Designing a nanobody against a Reichenbachiella sulfotransferase domain-containing protein

The target is a sulfotransferase domain-containing protein from Reichenbachiella sp. 5M10, possibly just one domain of it: MKKTRKHKKKTFVIGLNKTGTTTIEHALNEFGFVLGDQVIAQRLTDQLLKSKTILRLYCLTGEAFQDVPFSLPDFYKTLDSLYPDSKFILSIRDNPDQWFKSLVSFHSKLWGNGHTPSYHQLKELNWIRRGYALRILQKSYGEKLYDSTTYKEVYERHIEEVTNHFKNAPEKLLIINVSERDSYKQLCDFLGEVPLRETFKWKNKTSNTTAWQKHR

The starting nanobody, numbered sequentially along its chain, is: QVQLVESGGGLVQAGGSLRLSCAASGADLISYLVTWFRQAPGKEREFVAAVYMFNGRTTYLPSVKGRFTISRDNAKNTVYLQMSSLKPEDTAVYYCGGKRIVSGADESAYSYWGQGTQVTVSS

In silico complex, binder last:
């Protein structure tokens, strides 16, 4: 079997942070995709955004990519232009409120000592580099940190713009909510992979699906 | 503003077939879930079938699965419900509703509704 042909095809996970990208990453790893080094990608964020040459060199090191910069709004356009034969996975949550609450909860634990992180905490935070988290939040969502209206507008706009971008090539895009019952099967079908189980391995659940929005 | 218009209802004998249409105007529904509901007199509105306009993925009420087929035509901005093997209990007003895929799961998330089309199945 010619595995080298699969190495020429890229898979980009382009959902915003806290949309289940880790669940998707674990599944890609189980299918044997060579994952891009996320720490290196984050350290090179500015160079990857600015230089198509550096982006191509980085992407030679893997088959599947997620997190920053691949999760930033608008970057999927550059990726699609450079890698027109690639597949794109747009992960989503149940609704913008759920997504926003998940984002704030996660960042509060990581960076805010149990509270919504302040500008000062983010500016002084030395993760990846000093002020990197602040810079990425402002690049993604604007200067009003953790503003519910602004963040949810960016989330909604990203989903609608990605959907519109791929509307004439629907086979290139999977829109997936990992908490839906059939989502693992959707991912396997999209990637052409044989399912290893019925659902995502680390997903237990029973979840917050409404009575008439069931996975099956 | 999106407007949804249902058509194709009518009177049909049990065992017969009908094809309902839900035509959208005013905006492209590519990022929407479009759903058929039905409501019989004196009963609550009931989910029948849904289709994601982007990729054609479908879901069905179990009692209609195998008899009804939902489909879409993005070029015409239209959703169809092909109903076969119709039974008297399928008699209802059929409505289509449109929901942005970002908006959440419940009925209150549907932003657009048609006025409905009557389906009557005689025994």
């Amino acid at each position: 079997m010619k595995k080298t042909r699969k190495h020429k095809k890229k898979t980009f996970v382009i959902g915003l942070n806290k949309t289940g990208t880790t669940t998707i990453e674990h599944a890609l790893n189980e299918f044997g995709f060579v994952l891009g080094d996320q720490v290196i990608a984050q350290r090179l964020t500015d160079q990857l955004l600015k230089s198509k040459t550096i982006l191509r060199l980085y992407c030679l090191t893997g088959e599947a990519f997620q997190d920053v910069p691949f999760s930033l709004p608008d970057f999927y356009k550059t990726l699609d232009s450079l890698y027109p034969d690639s597949k794109f996975i747009l992960s989503i949550r149940d609704n913008p409120d759920q997504w926003f609450k998940s984002l704030v909860s996660f960042h509060s634990k990581l960076w805010g000592n149990g509270h919504t992180p302040s500008y000062h905490q983010l500016k002084e935070l030395n993760w990846i580099r000093r002020g990197y988290a602040l810079r990425i939040l402002q690049k993604s969502y604007g200067e009003k940190l953790y503003d519910s209206t602004t963040y949810k507008e960016v989330y909604e706009r990203h989903i609608e713009e990605v959907t519109n971008h791929f509307k004439n090539a629907p086979e290139k895009l999977l829109i997936i909510n990992v908490s839906e019952r059939d989502s693992y099967k959707q991912l396997c079908d999209f990637l052409g992979e044989v399912p290893l189980r019925e659902t995502f391995k680390w997903k237990n659940k029973t979840s917050n699906t409404t009575a008439w929005q069931k996975h099956r | 503003q999106v407007q949804l218009v249902e058509s194709g209802g009518g009177l049909v004998q049990a065992g017969g077939s009908l094809r309902l249409s839900c035509a959208a105007s005013g905006a492209d529904l590519i990022s929407y879930l479009v759903t058929w509901f039905r409501q019989a007199p004196g009963k609550e509105r009931e989910f029948v079938a849904a289709v994601y306009m982007f990729n054609g993925r479908t879901t069905y009420l179990p009692s209609v699965k195998g008899r009804f087929t939902i489909s879409r035509d993005n070029a015409k901005n239209t959703v169809y419900l092909q109903m076969s093997s119709l039974k008297p209990e399928d008699t209802a007003v059929y409505y289509c509703g449109g929901k942005r895929i970002v908006s959440g799961a419940d009925e209150s998330a549907y932003s657009y509704w048609g006025q409905g089309t009557q389906v009557t199945v005689s025994s």

All structures and binding changes described here are a computational model's predictions, and none has been measured.

Trial 1 makes the swap A105R in the binder's CDR3, and the design ranks better than the start. Alanine rests against the target's Q213. Arginine instead lies against D94, in a target loop, forming a salt bridge and a backbone-to-backbone hydrogen bond with it. Pairing a long, positive side chain with this acidic residue probably accounts for the gain, though the binder's F54 also picks up contact with target K167. A105R enters the running best.

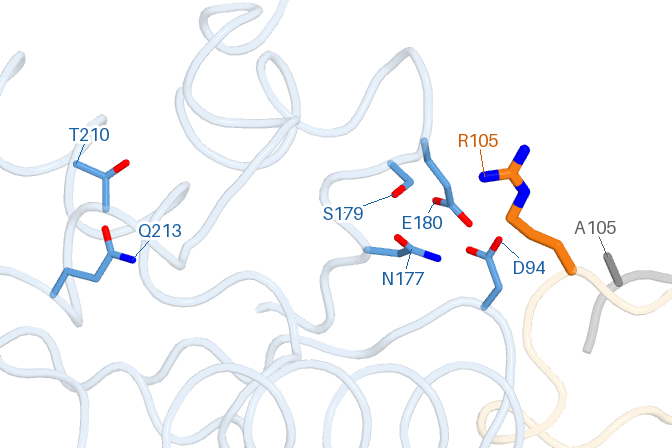
A105R, with the old side chain in gray, the new one in orange, and target residues including D94 and Q213 in blue. Each close-up shows one of several predicted models, with close polar atoms joined by dashes; the text goes by what most predictions agree on, which may be fewer bonds.

Trial 2 tries F54I in CDR2, and predicted binding is far weaker. Phenylalanine sits in a largely nonpolar target patch formed by T163, F166, K167, P170, L173 and I175. With isoleucine, the model cannot place the binder reliably, suggesting that this design depends on the broad ring at that spot. F54 stays.

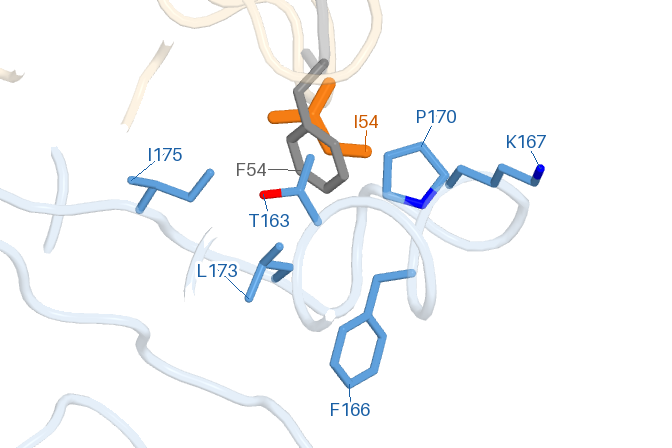
F54I with target residues T163, F166, K167, P170, L173 and I175.

In trial 3, I30E in CDR1 scores far below the running best. Isoleucine leans on the target's K167, presumably along the hydrocarbon part of its side chain. Glutamate could in principle pair with the lysine's charge, but no dependable binding arrangement emerges. The swap is dropped.

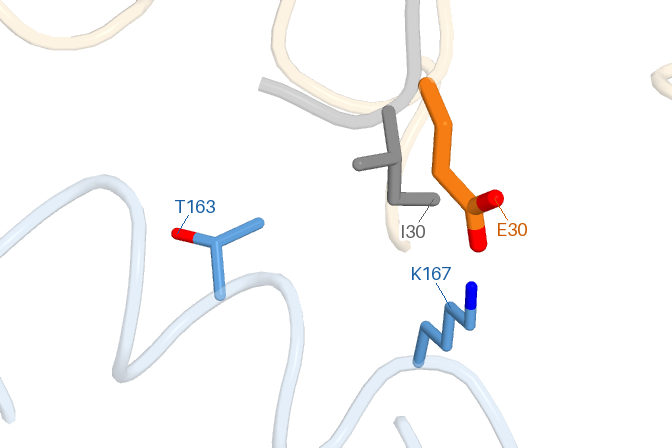
I30E beside the target's T163 and K167.

Trial 4 reverses a charge in CDR1 with D28R, and predicted affinity decreases. Aspartate forms a salt bridge with target K167, whereas arginine finds no lasting partner. Losing the bridge and bringing like charges together are the likely costs, and D28 is kept.

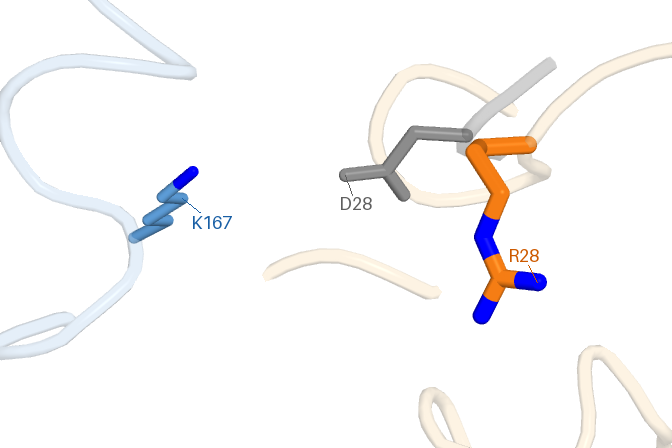
D28R beside the target's K167.

Trial 5, R105S in CDR3, ranks worse. The arginine's salt bridge, packing and backbone hydrogen bond with target D94 all disappear, and the short, neutral serine makes no consistent contact. This supports the idea that reach and positive charge matter here. R105 remains.

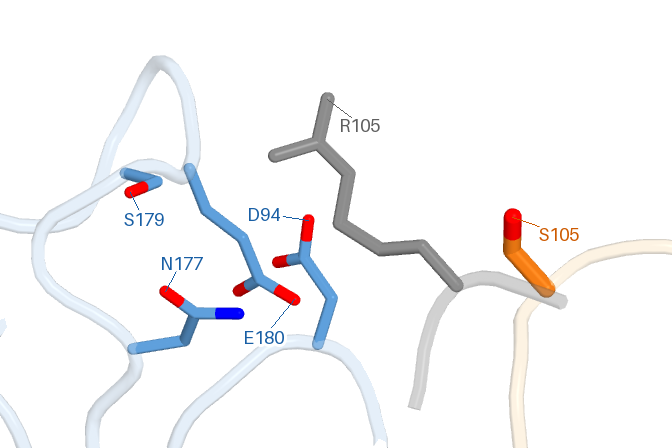
R105S with target residues D94, N177, S179 and E180.

With S31T in CDR1, trial 6 gives weaker predicted binding. Serine only grazes E160 and T163 on a target helix, while threonine, larger by a methyl group, settles against T163. The contacts do not explain the loss. The running best keeps serine.

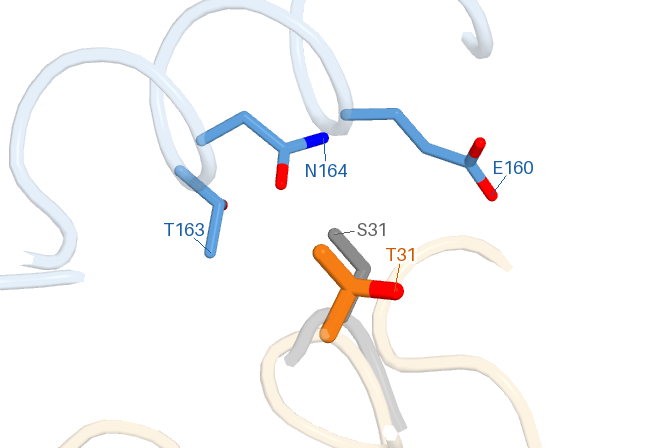
S31T next to the target's E160, T163 and N164.

Trial 7 removes the CDR2 ring with F54A, and the design ranks far worse. Phenylalanine spans the target surface from helical T163 to strand residues L173 and I175, which a lone methyl group is unlikely to manage. The model finds no convincing complex, and the swap is discarded.

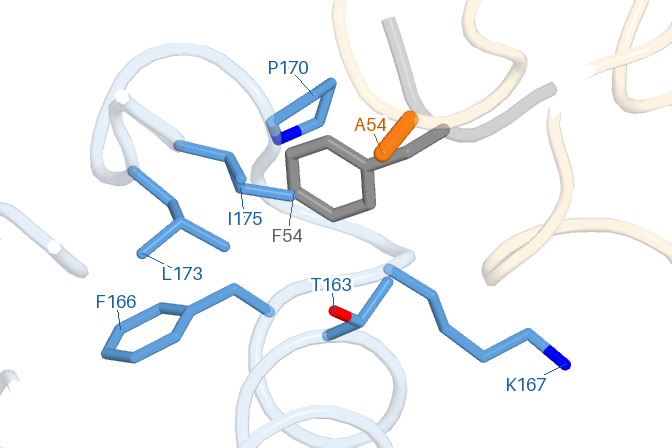
F54A among target residues including T163, F166, L173 and I175.

In trial 8, S31G scores below the running best. Glycine keeps only a faint contact with target T163 and loses serine's light touch on E160. Elsewhere, binder Y52 and R57 gain hydrogen bonds to target E180 and Q186, respectively, without making up the difference. A missing hydroxyl or a looser CDR1 may be responsible. S31 stays.

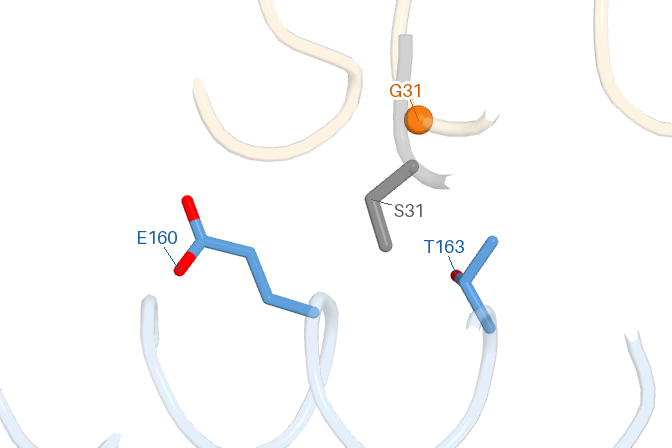
S31G with the target's E160 and T163.

Trial 9 introduces I30D, and predicted affinity decreases sharply. Where isoleucine lay against target K167, aspartate leaves the binder without a trustworthy placement. Both acidic residues have now behaved alike, which suggests that this position needs nonpolar contact even though its neighbor is a lysine. I30 is retained.

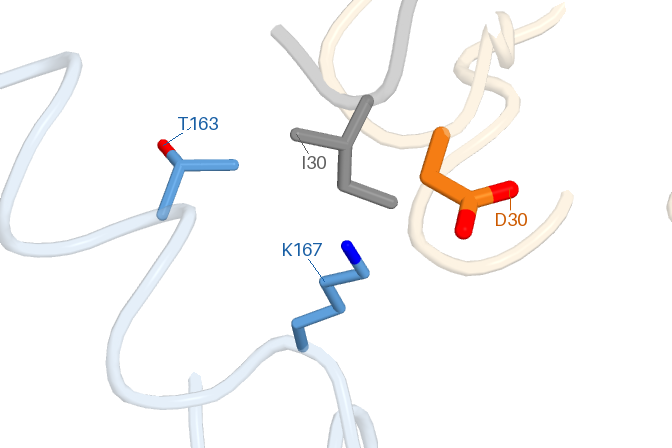
I30D near target residues T163 and K167.

Trial 10, F54L, scores far below the running best. Leucine is hydrophobic, but it lacks the flat face that phenylalanine presents to the target patch around F166, L173 and I175, and the binder's position again becomes uncertain. Hydrophobicity alone seems insufficient, and F54 stays.

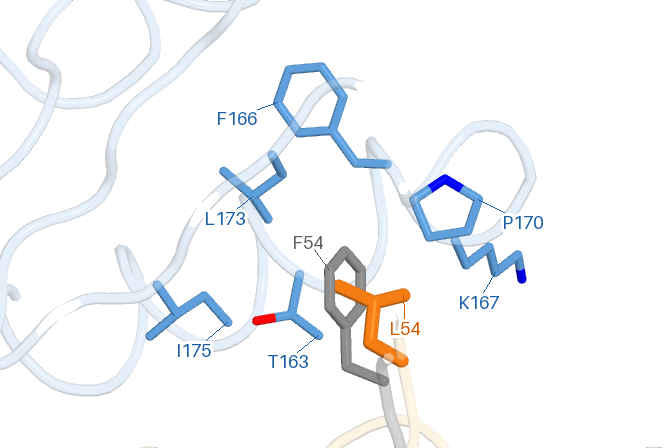
F54L with target residues including F166, P170, L173 and I175.

Trial 11 makes the CDR3 swap V102W, and predicted binding is stronger. Tryptophan keeps valine's packing against E156 and I159 on the target helix and adds a hydrogen bond to E160. Nearby, binder I30 and S31 come to rest on target T163, and S31 also hydrogen-bonds to E160. Against this, binder R100 loses its salt bridge to target E156, and binder R105 its backbone hydrogen bond to target D94. The benefit may come from this wider resettling as much as from the ring itself. V102W joins A105R in the running best.

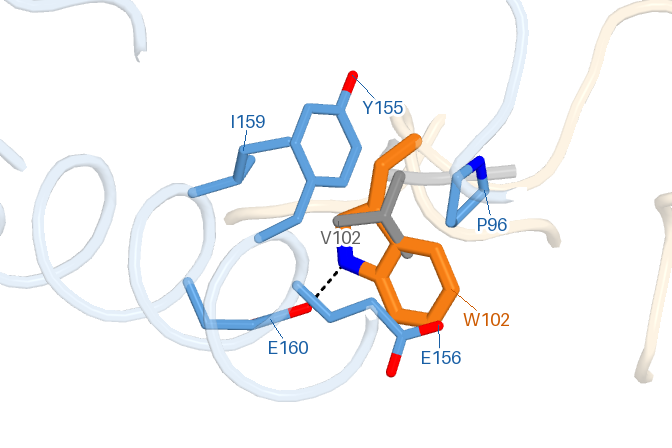
V102W with the target's P96, Y155, E156, I159 and E160.

Trial 12 repeats S31T on the new running best, and the ranking is about the same. Serine's hydrogen bond to target E160 gives way to packing, contact with T163 persists, and binder W102 also gains packing on E160. These changes may roughly cancel. The same swap was harmful in trial 6, so its effect depends on the surrounding design. Serine is kept.

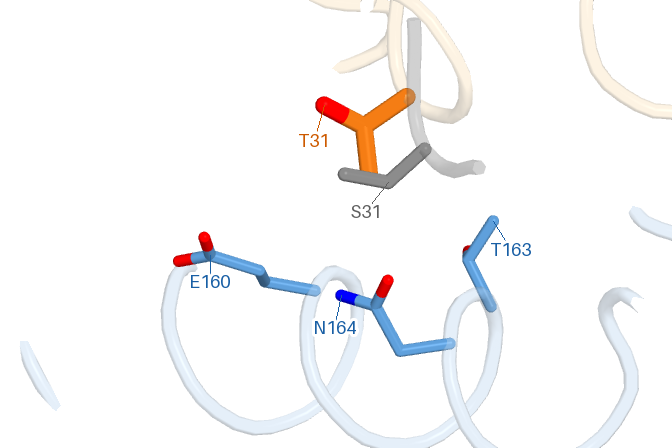
S31T alongside target residues E160, T163 and N164.

Trial 13 revisits F54I, which ranks worse. This time the complex holds together in the model, perhaps because W102 steadies it. Isoleucine still meets the target's T163, K167 and P170 but misses F166, L173 and I175, so it appears too small to cover the patch. The swap is not carried forward.

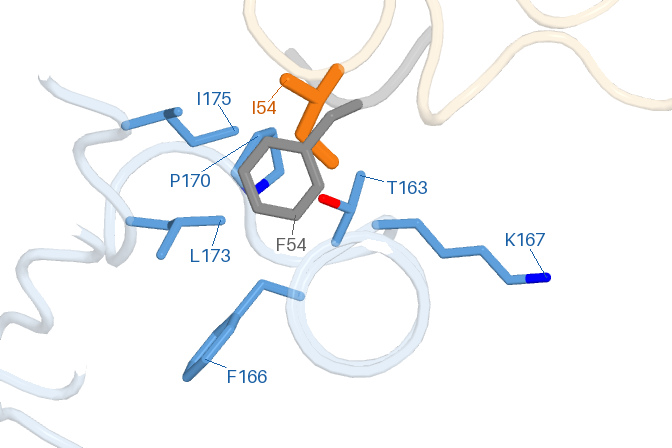
F54I amid the target's T163, F166, K167, P170, L173 and I175.

In trial 14, F54L is tried again, and predicted affinity decreases. Leucine keeps and loses the same target contacts as isoleucine. That two differently branched side chains both miss the strand residues L173 and I175 points to the ring's size and shape as the useful features. The running best is unchanged.

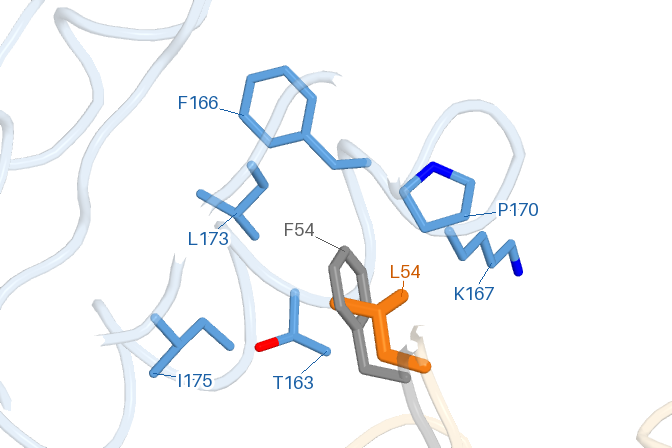
F54L shown with target residues including T163, K167, P170 and I175.

Trial 15 adds a hydroxyl with F54Y, and the design scores above the running best. Tyrosine preserves packing on target T163, L173 and I175, gives up F166, K167 and P170, and forms a hydrogen bond to the backbone of I175. The ring probably delivers its hydroxyl to an available backbone group on the strand, an anchor that seems to outweigh the lost packing. F54Y is carried forward with A105R and V102W.

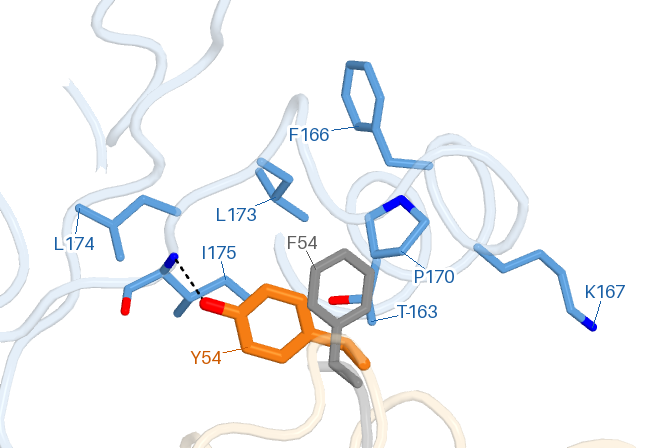
F54Y with target residues including T163, L173, L174 and I175.

Trial 16 makes the swap G104S in CDR3, and predicted binding is weaker. Glycine's backbone hydrogen-bonds to the backbone of target D94, whereas serine merely brushes D94 and N95. Binder R105 gains a salt bridge to target E180, but binder R57 loses its hydrogen bond to target Q186. Having no side chain may be what lets the two loops approach closely, and G104 stays.

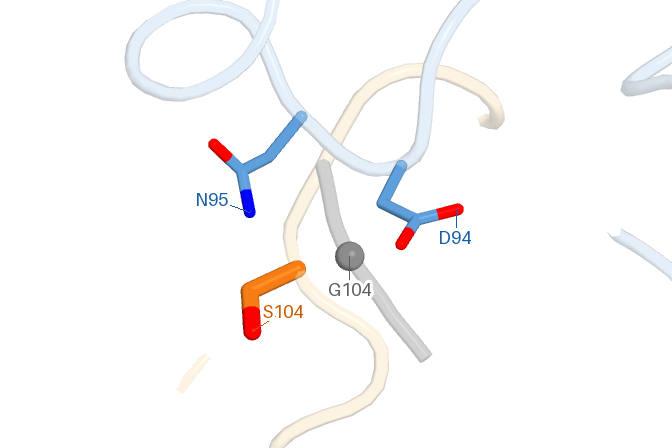
G104S beside the target's D94 and N95.

In trial 17, W102A leaves predicted affinity essentially unchanged. Alanine still touches target E156 and I159 but loses P96, and binder G104 loses its backbone bond to target D94. In possible compensation, binder R100 packs against and forms a salt bridge with target E156, and binder S31 gains contact with target E160. The large ring thus looks dispensable in this design, despite its advantage over valine in trial 11. With no improvement, W102 remains.

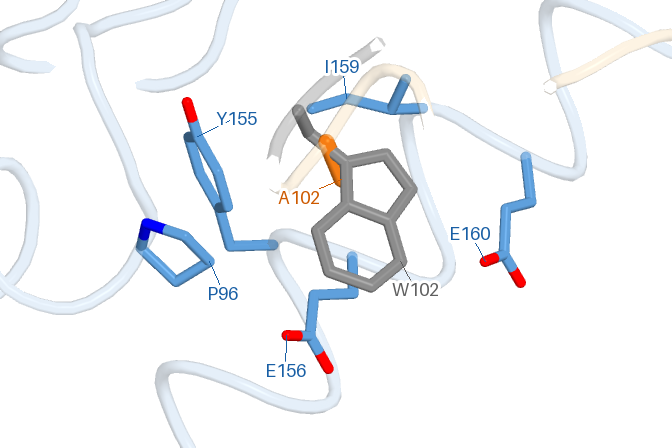
W102A with target residues P96, Y155, E156, I159 and E160.

Trial 18, I30V in CDR1, scores about level with the running best. Valine lies against target T163 and K167 just as isoleucine does. Unlike the acidic swaps, it preserves a branched, nonpolar surface, which appears to be enough. I30 is kept.

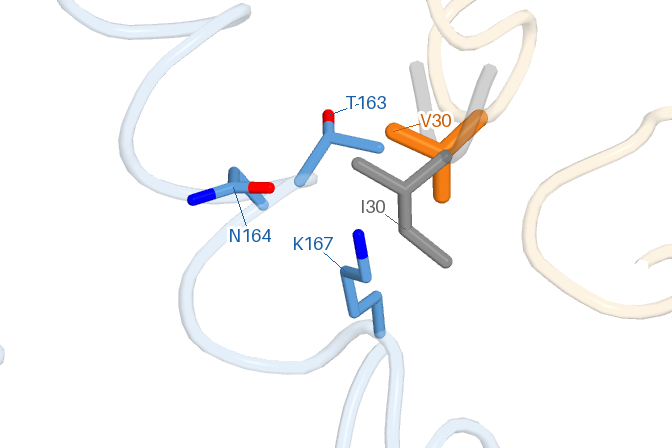
I30V near the target's T163, N164 and K167.

The best design overall comes from trial 15. It carries F54Y, V102W and A105R and ranks far better than the start, with a confidently predicted interface: QVQLVESGGGLVQAGGSLRLSCAASGADLISYLVTWFRQAPGKEREFVAAVYMYNGRTTYLPSVKGRFTISRDNAKNTVYLQMSSLKPEDTAVYYCGGKRIWSGRDESAYSYWGQGTQVTVSS

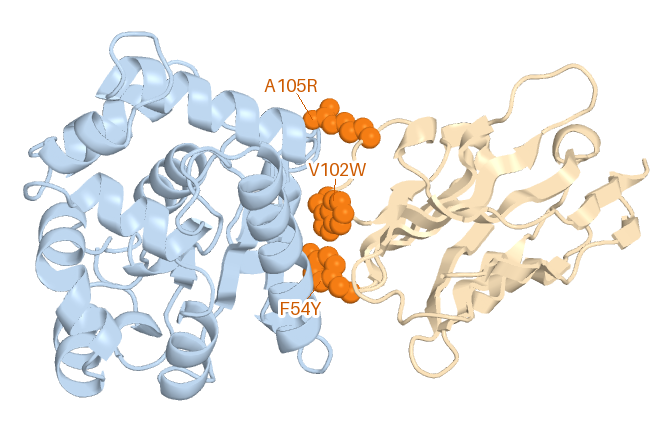
The final complex, with the target in pale blue, the binder in pale orange, and the side chains changed by F54Y, V102W and A105R as orange spheres.

The predictions favor an aromatic ring at binder position 54, preferably tyrosine, which reaches the target's L173 and I175 and bonds to the strand backbone. At the target's D94 loop, they favor glycine at binder position 104 for backbone contact and arginine at 105 for a salt bridge. Target K167 is best met by an acidic residue at binder position 28 and by isoleucine or valine at 30.

Along the target helix from E156 to T163 there is more latitude. Binder position 102 accepts tryptophan or alanine in the final setting, serine is the safest choice at 31, and R100 pairs with target E160. Binder R57 and I101 also touch the target, at Q186 and I175, though like R100 they are never varied. The predictions argue against small or aliphatic side chains at 54, acids at 30, a positive charge at 28, glycine at 31, serine at 104 and short, neutral residues at 105.